# Design review: an antibody Fv against a PqqD family chaperone

The target was a lasso peptide biosynthesis PqqD family chaperone from Pseudonocardiaceae, or possibly one domain of it.

Target sequence: MTLRLAEHVSLTSTADGAVLLDERTSRFWQLNPTGYTVLRTLLDGGDHDQVVGLLQTSSDVDPSQISADIADVVDQLCAAQLVVRR

Starting Fv: VH: QVHLVQSGSELKKPGASVKVSCKASGYIFTDHYMKWVRQAPGQGLEWMGWINPGTGEPAYAQGFTGRFVFSLDTSVDTAFLEISSLKTEDTGIYYCATTPNFLWTEELAWSSGIKVWGRGTLVTVSS VL: QSVLTQPPSASGTPGQSVNISCSGSSSNIGSGDVYWYQQLPGTAPKLLIYRNNKRASGVPDRFSGSKSDTSASLAISGLRSEDEADYYCATGDDSLKASLFGGGTKLTVL

Here is the predicted structure of the unmutated complex.
Amino acid sequence: MTLRLAEHVSLTSTADGAVLLDERTSRFWQLNPTGYTVLRTLLDGGDHDQVVGLLQTSSDVDPSQISADIADVVDQLCAAQLVVRR
Amino acid sequence: QVHLVQSGSELKKPGASVKVSCKASGYIFTDHYMKWVRQAPGQGLEWMGWINPGTGEPAYAQGFTGRFVFSLDTSVDTAFLEISSLKTEDTGIYYCATTPNFLWTEELAWSSGIKVWGRGTLVTVSS
Amino acid sequence: QSVLTQPPSASGTPGQSVNISCSGSSSNIGSGDVYWYQQLPGTAPKLLIYRNNKRASGVPDRFSGSKSDTSASLAISGLRSEDEADYYCATGDDSLKASLFGGGTKLTVL
Repeated sequence: MTLRLAEHVSLTSTADGAVLLDERTSRFWQLNPTGYTVLRTLLDGGDHDQVVGLLQTSSDVDPSQISADIADVVDQLCAAQLVVRR
Repeated sequence: QVHLVQSGSELKKPGASVKVSCKASGYIFTDHYMKWVRQAPGQGLEWMGWINPGTGEPAYAQGFTGRFVFSLDTSVDTAFLEISSLKTEDTGIYYCATTPNFLWTEELAWSSGIKVWGRGTLVTVSS
Repeated sequence: QSVLTQPPSASGTPGQSVNISCSGSSSNIGSGDVYWYQQLPGTAPKLLIYRNNKRASGVPDRFSGSKSDTSASLAISGLRSEDEADYYCATGDDSLKASLFGGGTKLTVL
């Protein structure tokens, strides 16, 4: 899976995670620290399995559940027109 | 596995206070909102509000802005619901609930669903 | 009563299908995602359907969700006795900036 930020969106890291700003609507979206790590990894060209592996080392959640959670977040970001799949 | 373990049943008299605990495990506690839901006997589910465990900031649904207090102890990954000046209509089951996810917005605090539920704490207020 | 309206009861026989409706408005179902919860007798609710039509992990494919305009529906095909439970729809409301639960539907499998 390859992701890009939408052209009108900026991502800024913060002390408590990150903010996605939709410059088109002036709405902004907060990511927690884990969410920032997931999104940054995917934007930097990491694949789904790398993200699952990263999160699995920090929790005892089943890999298939982590995989589903990542897919859901990506779907939500795409639906909000904040990211684009390649 | 993600688990929410709630404290045991409580029997109280009107005017007393109760504090329900909800211990989380299996995820990063500070990354995800903790939500609270009430169910009166024979009734449906009722949204009470949420607390942001990263900031400690609570938000309460209409009708829950007075005697109901959400709090946390992040050193033991535990959320609390305290109800003061108990009334008989406070009788019910109180659930803690969360959606471990990576995206926080104020919209998702109230618009997202619930993935994991605690088993509930029965609070009985009887004169 | 509840802003989200569900029939208070529904019934069917083993092997049949049933639909449970959830009626709302443009400020809730019309603009947001719908969730469905199952509450077996004496237990906590559990997630069945998220974001309108996606099944939660471990939920059989005989459970399905849909929405159209300001209404949502939970369909259960191939009814089994273990499906006897209370079912709740839920969604956010943009006008109230609040979470809403439907009043619940008690499903009886005869």

The site comprised a strand from Arg27 to Leu31, the adjoining Asn32 and Thr34, and a helical face bearing Gln65, Asp69, Asp72, Val73 and Gln76. Binder residues are marked VH or VL and numbered sequentially along each chain; unmarked residues are the target's. However plausible, the structures and binding effects described here were computed, not measured. Each variant was compared with the template, the best design up to that point.

## CDR-H1 and the tip of CDR-H3

VH G26M with VH L103S was predicted to bind worse than the starting Fv. Neither could be placed reliably on the target, so no contacts explained the result.

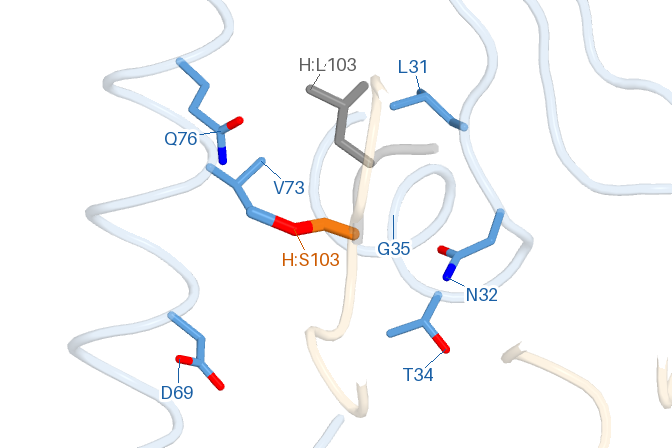
VH L103S near Leu31, Val73 and Gln76, with the old side chain gray, the new one orange and target residues blue. Here and below, any dashes link polar atoms that lie close in one sampled model; the text follows the consensus of the predictions, so the two can differ.

Pairing VH D31K with VH W104Y gave a predicted loss. One mutation reversed a charge and the other shrank an aromatic side chain, but the binding mode remained unresolved and neither could be singled out.

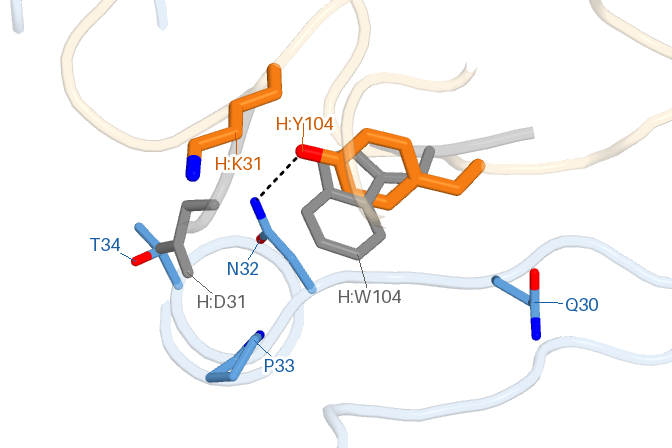
VH W104Y and VH D31K with Gln30, Asn32 and Thr34.

VH F102N and VH W104E together were predicted to be deleterious. Trading aromatic rings for polar groups may have removed useful packing surface, though again there was no dependable pose to consult.

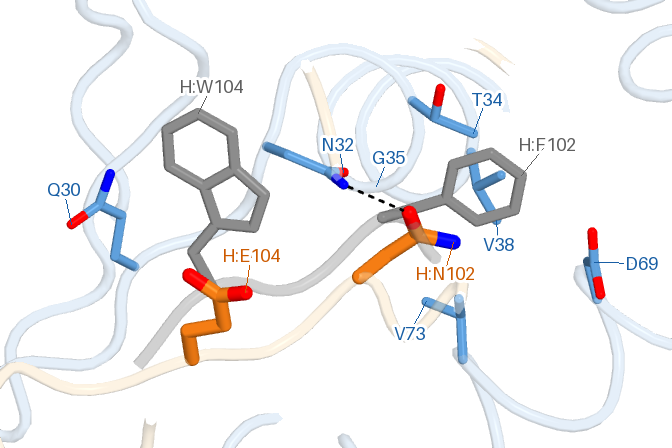
VH F102N and VH W104E with Gln30, Asn32, Asp69 and Val73.

The variant combining VH H32Y, VH F102Y, VH W104Y and VL K54L was predicted to bind far better, and it became the template. A defined pose emerged, with VH Tyr32 hydrogen-bonded to Gln65 and Asp69. VH Tyr102 lay against Thr34, Asp69, Asp72 and Val73 and also hydrogen-bonded to Asp69, which a phenylalanine side chain cannot do. The backbones of VH Tyr102 and VH Tyr104 paired with those of Asn32 and Gln30, respectively, while VL Leu54 made no consistent contact. Tyrosine hydroxyls plausibly suited the acidic helix, but the credit belonged to the whole set.

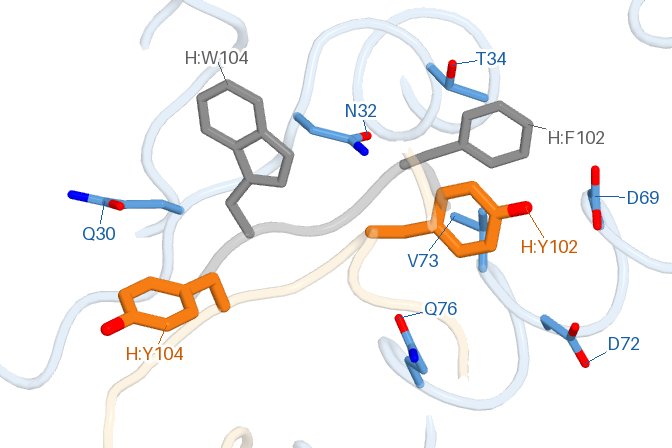
VH F102Y and VH W104Y with Gln30, Asn32, Asp69 and Asp72.

## The VH rim and the central contacts

VH I28T plus VH N52Y produced a large predicted loss. VH Ile28 had only grazed Thr34, Ser59 and Val61, and VH Asn52 had no lasting contact, yet the pose became uncertain. These marginal contacts did not account for the drop.

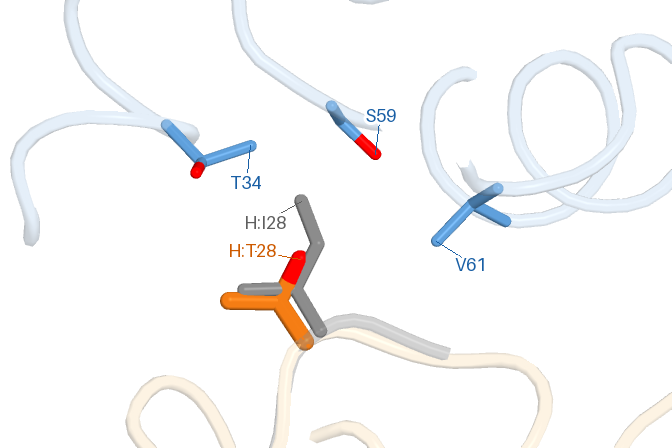
VH I28T, overlaid on the template's pose, near Thr34, Ser59 and Val61.

With VH G26Y and VH T30I, the Fv was predicted to bind far worse. VH Tyr26 pressed against Val61, which the glycine had merely brushed, and VH Ile30 kept a faint contact with Asn32. The pose moved: VH Phe29 met Thr34 and Asp69, while VH Asp31 lost its hydrogen bonds to Asn32 and Thr34. Extra packing at the rim apparently did not repay the lost polar contacts.

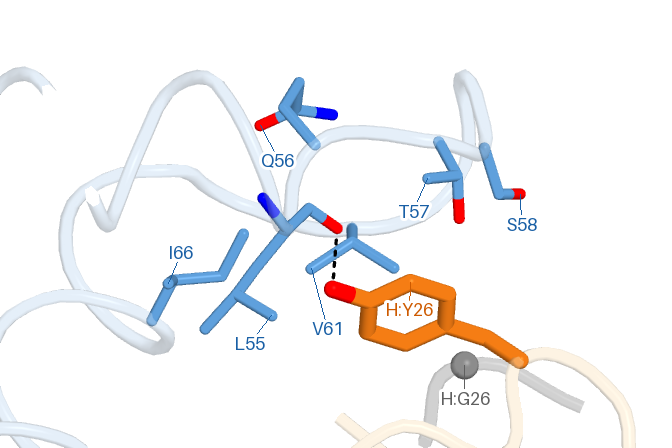
VH G26Y near Leu55, Val61 and Ile66, with the template overlaid on the new pose.

The set VH Y32F, VH L103W, VH Y104I and VH K115R was predicted to be strongly deleterious, and no reliable pose remained. VH Phe32 lacked the hydroxyl suited to Gln65 and Asp69. VH Leu103 had nestled among Trp29, Leu31, Gln76, Leu77 and Leu82, where tryptophan may have been too bulky. The packing of VH Tyr104 on Gln30 and the salt bridge from VH Lys115 to Asp72 were also at stake, so the cause remained open.

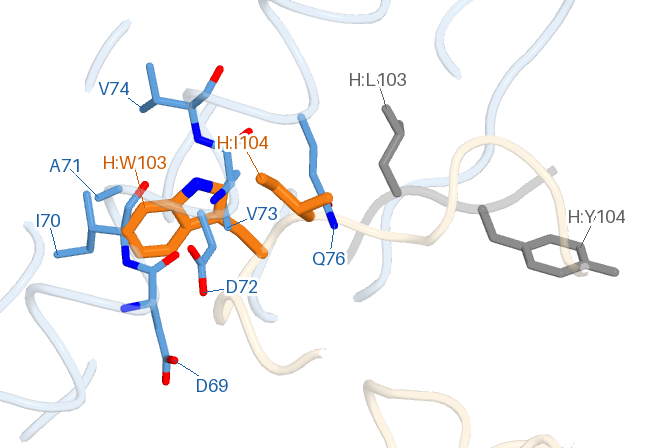
VH L103W and VH Y104I, overlaid on the template's pose, with Asp69, Asp72, Val73 and Gln76.

VH N52Y with VH N101A gave a predicted gain, and both were carried forward. VH Tyr52 now just reached Asn32. VH Ala101 kept the asparagine's light contact with Asn32 and added one with Gln76, although VH Leu103 lost packing against Leu31 and Leu77. A small nonpolar side chain may have suited the CDR-H3 conformation, but the contacts offered no clear explanation.

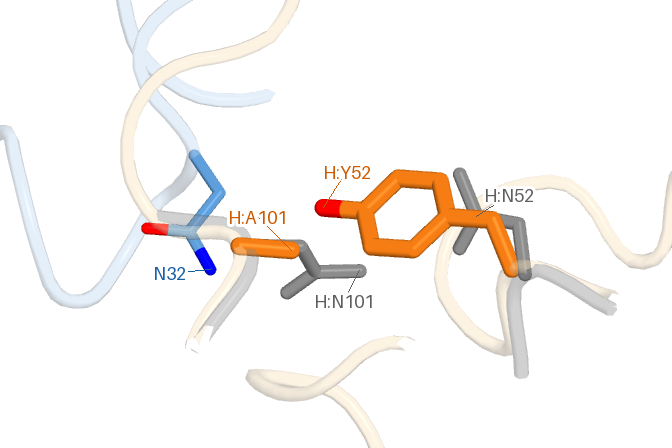
VH N101A and VH N52Y beside Asn32.

The variant carrying VH G26R and VH Y104K was predicted to bind worse. VH Arg26 skimmed Val61 and Gln65 as glycine had, and VH Lys104 retained the backbone pairing and packing with Gln30. VH Leu103 even regained Leu31 and Leu77, and VH Val2 added a backbone hydrogen bond to Gln65, leaving the loss unexplained.

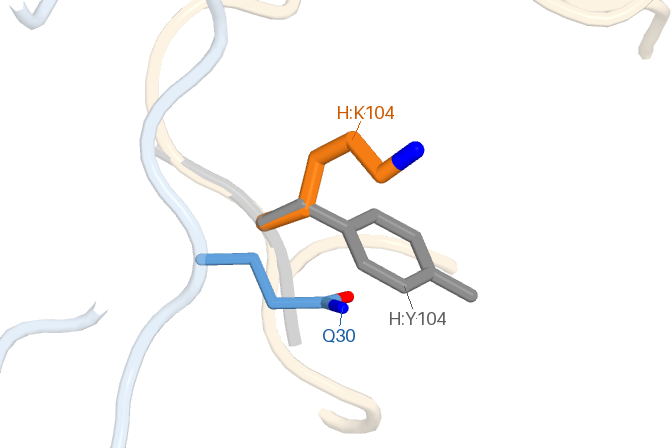
VH Y104K beside Gln30.

Introducing VH P100R and VH Y102F led to a large predicted loss. VH Pro100 had rested on Asp72 and made a backbone hydrogen bond to Gln76; the arginine instead formed a salt bridge with Asp69 in a shifted pose. VH Phe102 kept its backbone pairing and reached Gly35, Val38 and Leu55, but lost the hydrogen bond to Asp69, as did VH Tyr32. The bond from VH Leu103 to Gln76 also went. The new contacts seemed a poor exchange for this network.

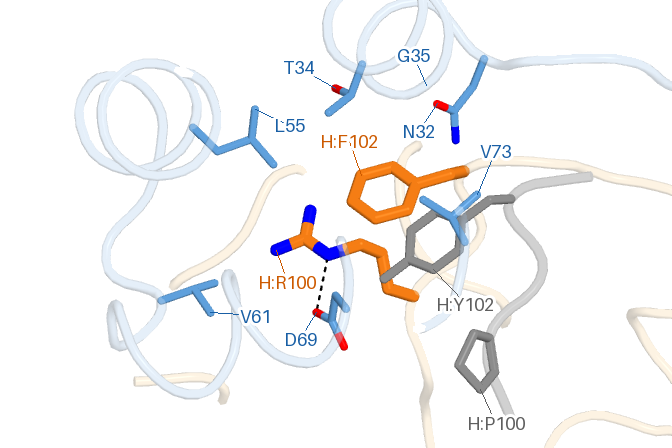
VH Y102F and VH P100R with Asn32, Leu55, Asp69 and Val73.

## The VL loops and neighboring VH positions

VH I28T together with VL G32Y was predicted to be beneficial, making this variant the template. VH Thr28 stayed loosely against Ser59 and Val61 but no longer reached Thr34 or Ile66. Neither residue at VL position 32 engaged the target consistently, so the contacts did not explain the gain. VH Thr28 and VH Tyr52, earlier a large predicted loss as a pair, now coexisted, suggesting that their effect depended on the surrounding sequence.

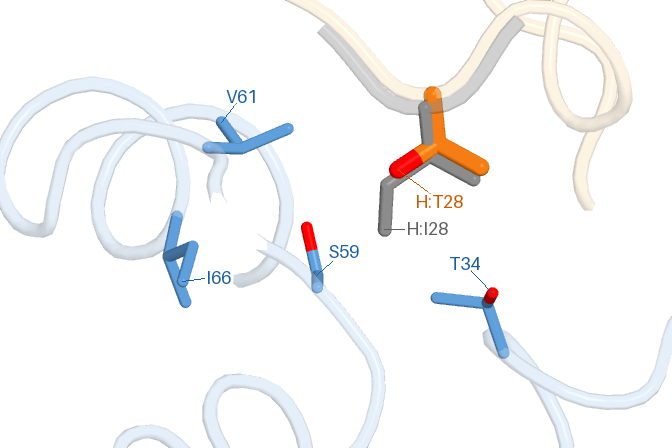
VH I28T with Thr34, Ser59, Val61 and Ile66.

VH A101S with VL S95I was predicted to bind far worse. VH Ser101 replaced the alanine's light contacts with a backbone hydrogen bond to Asn32, while VL position 95 remained without a stable contact. Salt bridges appeared from VH Lys115 to Asp69 and from VL Arg51 to Asp72. However, VH Pro100 lost Asp72 and Gln76, and VH Tyr32 lost its bond to Gln65, which probably mattered more.

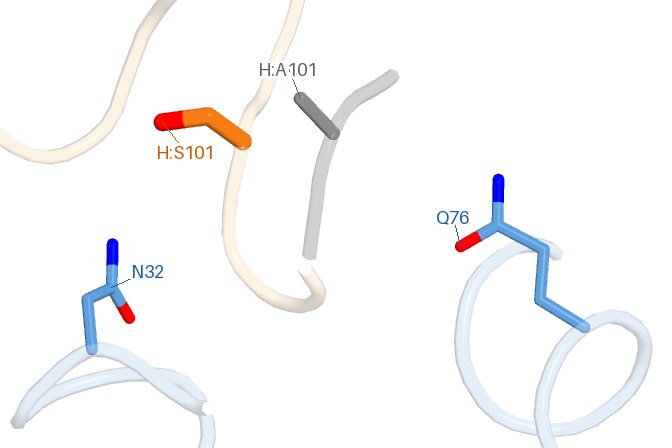
VH A101S with Asn32 and Gln76.

For VH T105M plus VL R51Q, the result was a large predicted loss. VH Met105 lay against Trp29 as threonine had. VL Gln51 hydrogen-bonded to Asp72, whereas the arginine had brushed Asp75, Gln76 and Ala79. As the Fv repositioned, VH Pro100 moved from Asp72 and Gln76 to Asp69, and VH Tyr102 lost its hydrogen bond to Asp69. This slip along the helix was a likely cost.

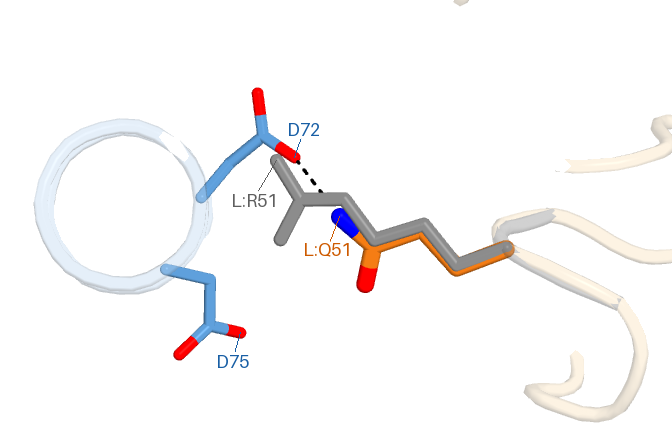
VL R51Q near Asp72 and Asp75, with the template overlaid on the new pose.

## CDR-H3 between strand and helix

Restoring starting residues through VH Y32H, VH A101N, VH Y102F and VH Y104W was predicted to be strongly deleterious. The Fv could no longer be placed with confidence. This fitted a role for the hydrogen bonds from VH Tyr32 and VH Tyr102 to Asp69, without isolating either.

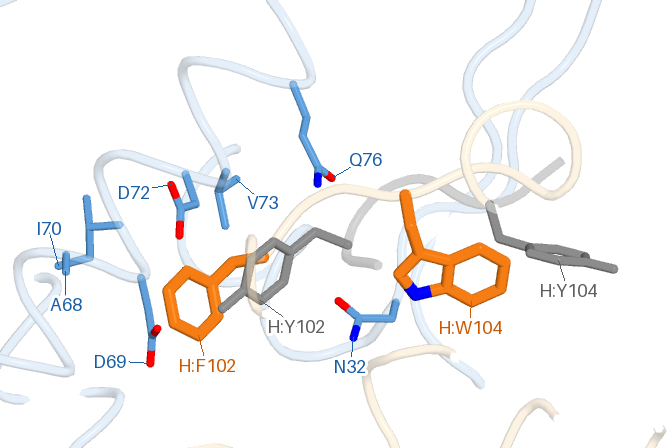
VH Y102F and VH Y104W, overlaid on the template's pose, with Asn32, Asp69 and Val73.

The VH Y52I and VH L103I variant was predicted to bind far worse. VH Ile52 gave up the tyrosine's slight contact with Asn32. VH Ile103 kept Trp29 and Leu77 and reached Leu31 and Val73, but lost Leu82 and Gln76, including the backbone hydrogen bond. The pose changed, breaking the bond from VH Tyr32 to Gln65 and the salt bridge from VH Glu107 to Arg27. Branching nearer the backbone may have reseated CDR-H3, although either mutation could have contributed.

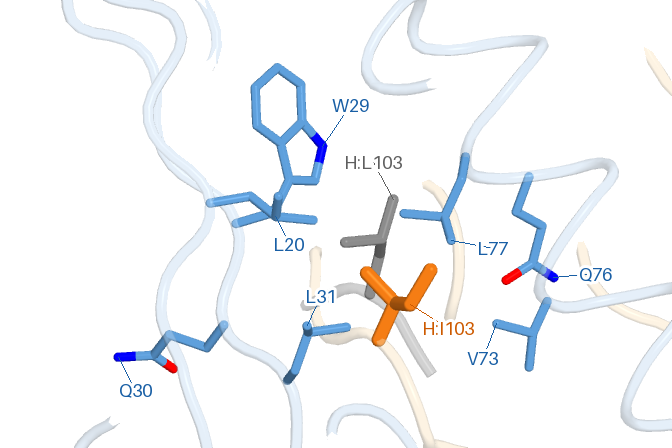
VH L103I among Trp29, Leu31, Val73, Gln76 and Leu77.

VH P100L combined with VH A101N brought a large predicted loss. VH Leu100 kept none of the proline's contacts, and VH Asn101 made a backbone hydrogen bond to Asn32. In the altered pose, VH Asp31 lost its packing on Thr34 and VH Tyr32 its bond to Gln65. Proline's rigid ring may have helped hold the loop against the helix.

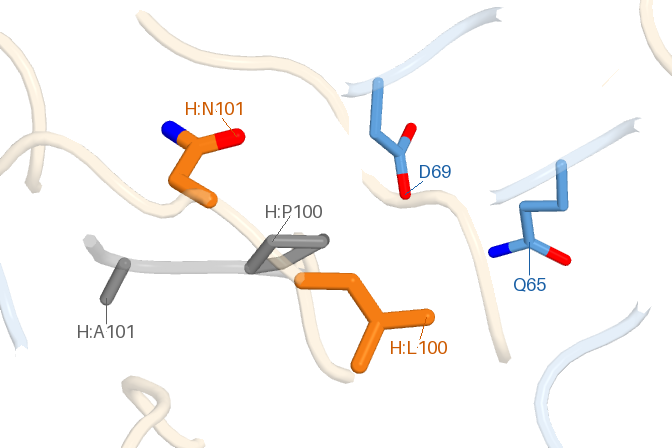
VH P100L and VH A101N near Gln65 and Asp69, with the template overlaid on the new pose.

## The interface as a whole

The best design carried VH I28T, H32Y, N52Y, N101A, F102Y and W104Y, plus VL G32Y and K54L. It had a confidently modelled interface and was predicted to bind far better than the starting Fv.

Final Fv: VH: QVHLVQSGSELKKPGASVKVSCKASGYTFTDYYMKWVRQAPGQGLEWMGWIYPGTGEPAYAQGFTGRFVFSLDTSVDTAFLEISSLKTEDTGIYYCATTPAYLYTEELAWSSGIKVWGRGTLVTVSS VL: QSVLTQPPSASGTPGQSVNISCSGSSSNIGSYDVYWYQQLPGTAPKLLIYRNNLRASGVPDRFSGSKSDTSASLAISGLRSEDEADYYCATGDDSLKASLFGGGTKLTVL

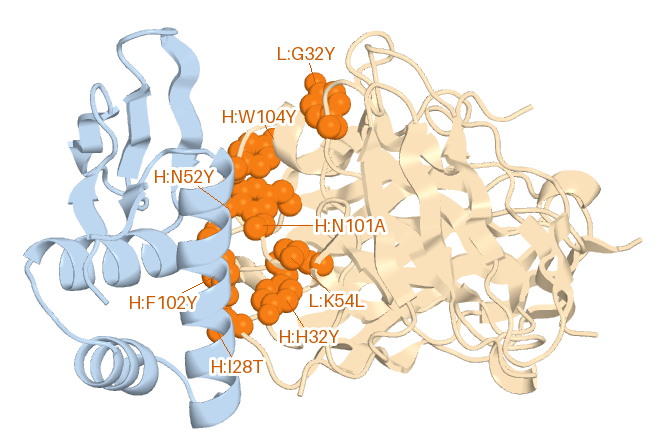
The final complex, with the target pale blue, the binder pale orange and side chains that differ from the start as orange spheres.

The predictions favored an interface carried by CDR-H3 and CDR-H1, although mutations always came in groups and single-position preferences were inferred. Along the helix, they favored tyrosines at VH 32 and VH 102 for hydrogen bonding to Asp69, a rigid VH Pro100 and a small VH Ala101. Toward the strand, they favored leucine's shape at VH 103 and backbone pairing through VH Tyr102 and VH Tyr104, with VH Thr105 against Trp29. Around this core, VH Asp31 bonded to Asn32 and Thr34, while VH Glu107 and VH Lys115 complemented the charges of Arg27 and Asp72.

The predictions disfavored variants that removed the hydroxyls facing Asp69, reshaped VH 100 or VH 103, or enlarged VH Gly26. They also argued against adding salt bridges or packing at the expense of the hydrogen bonds to Gln65, Asp69 and Gln76.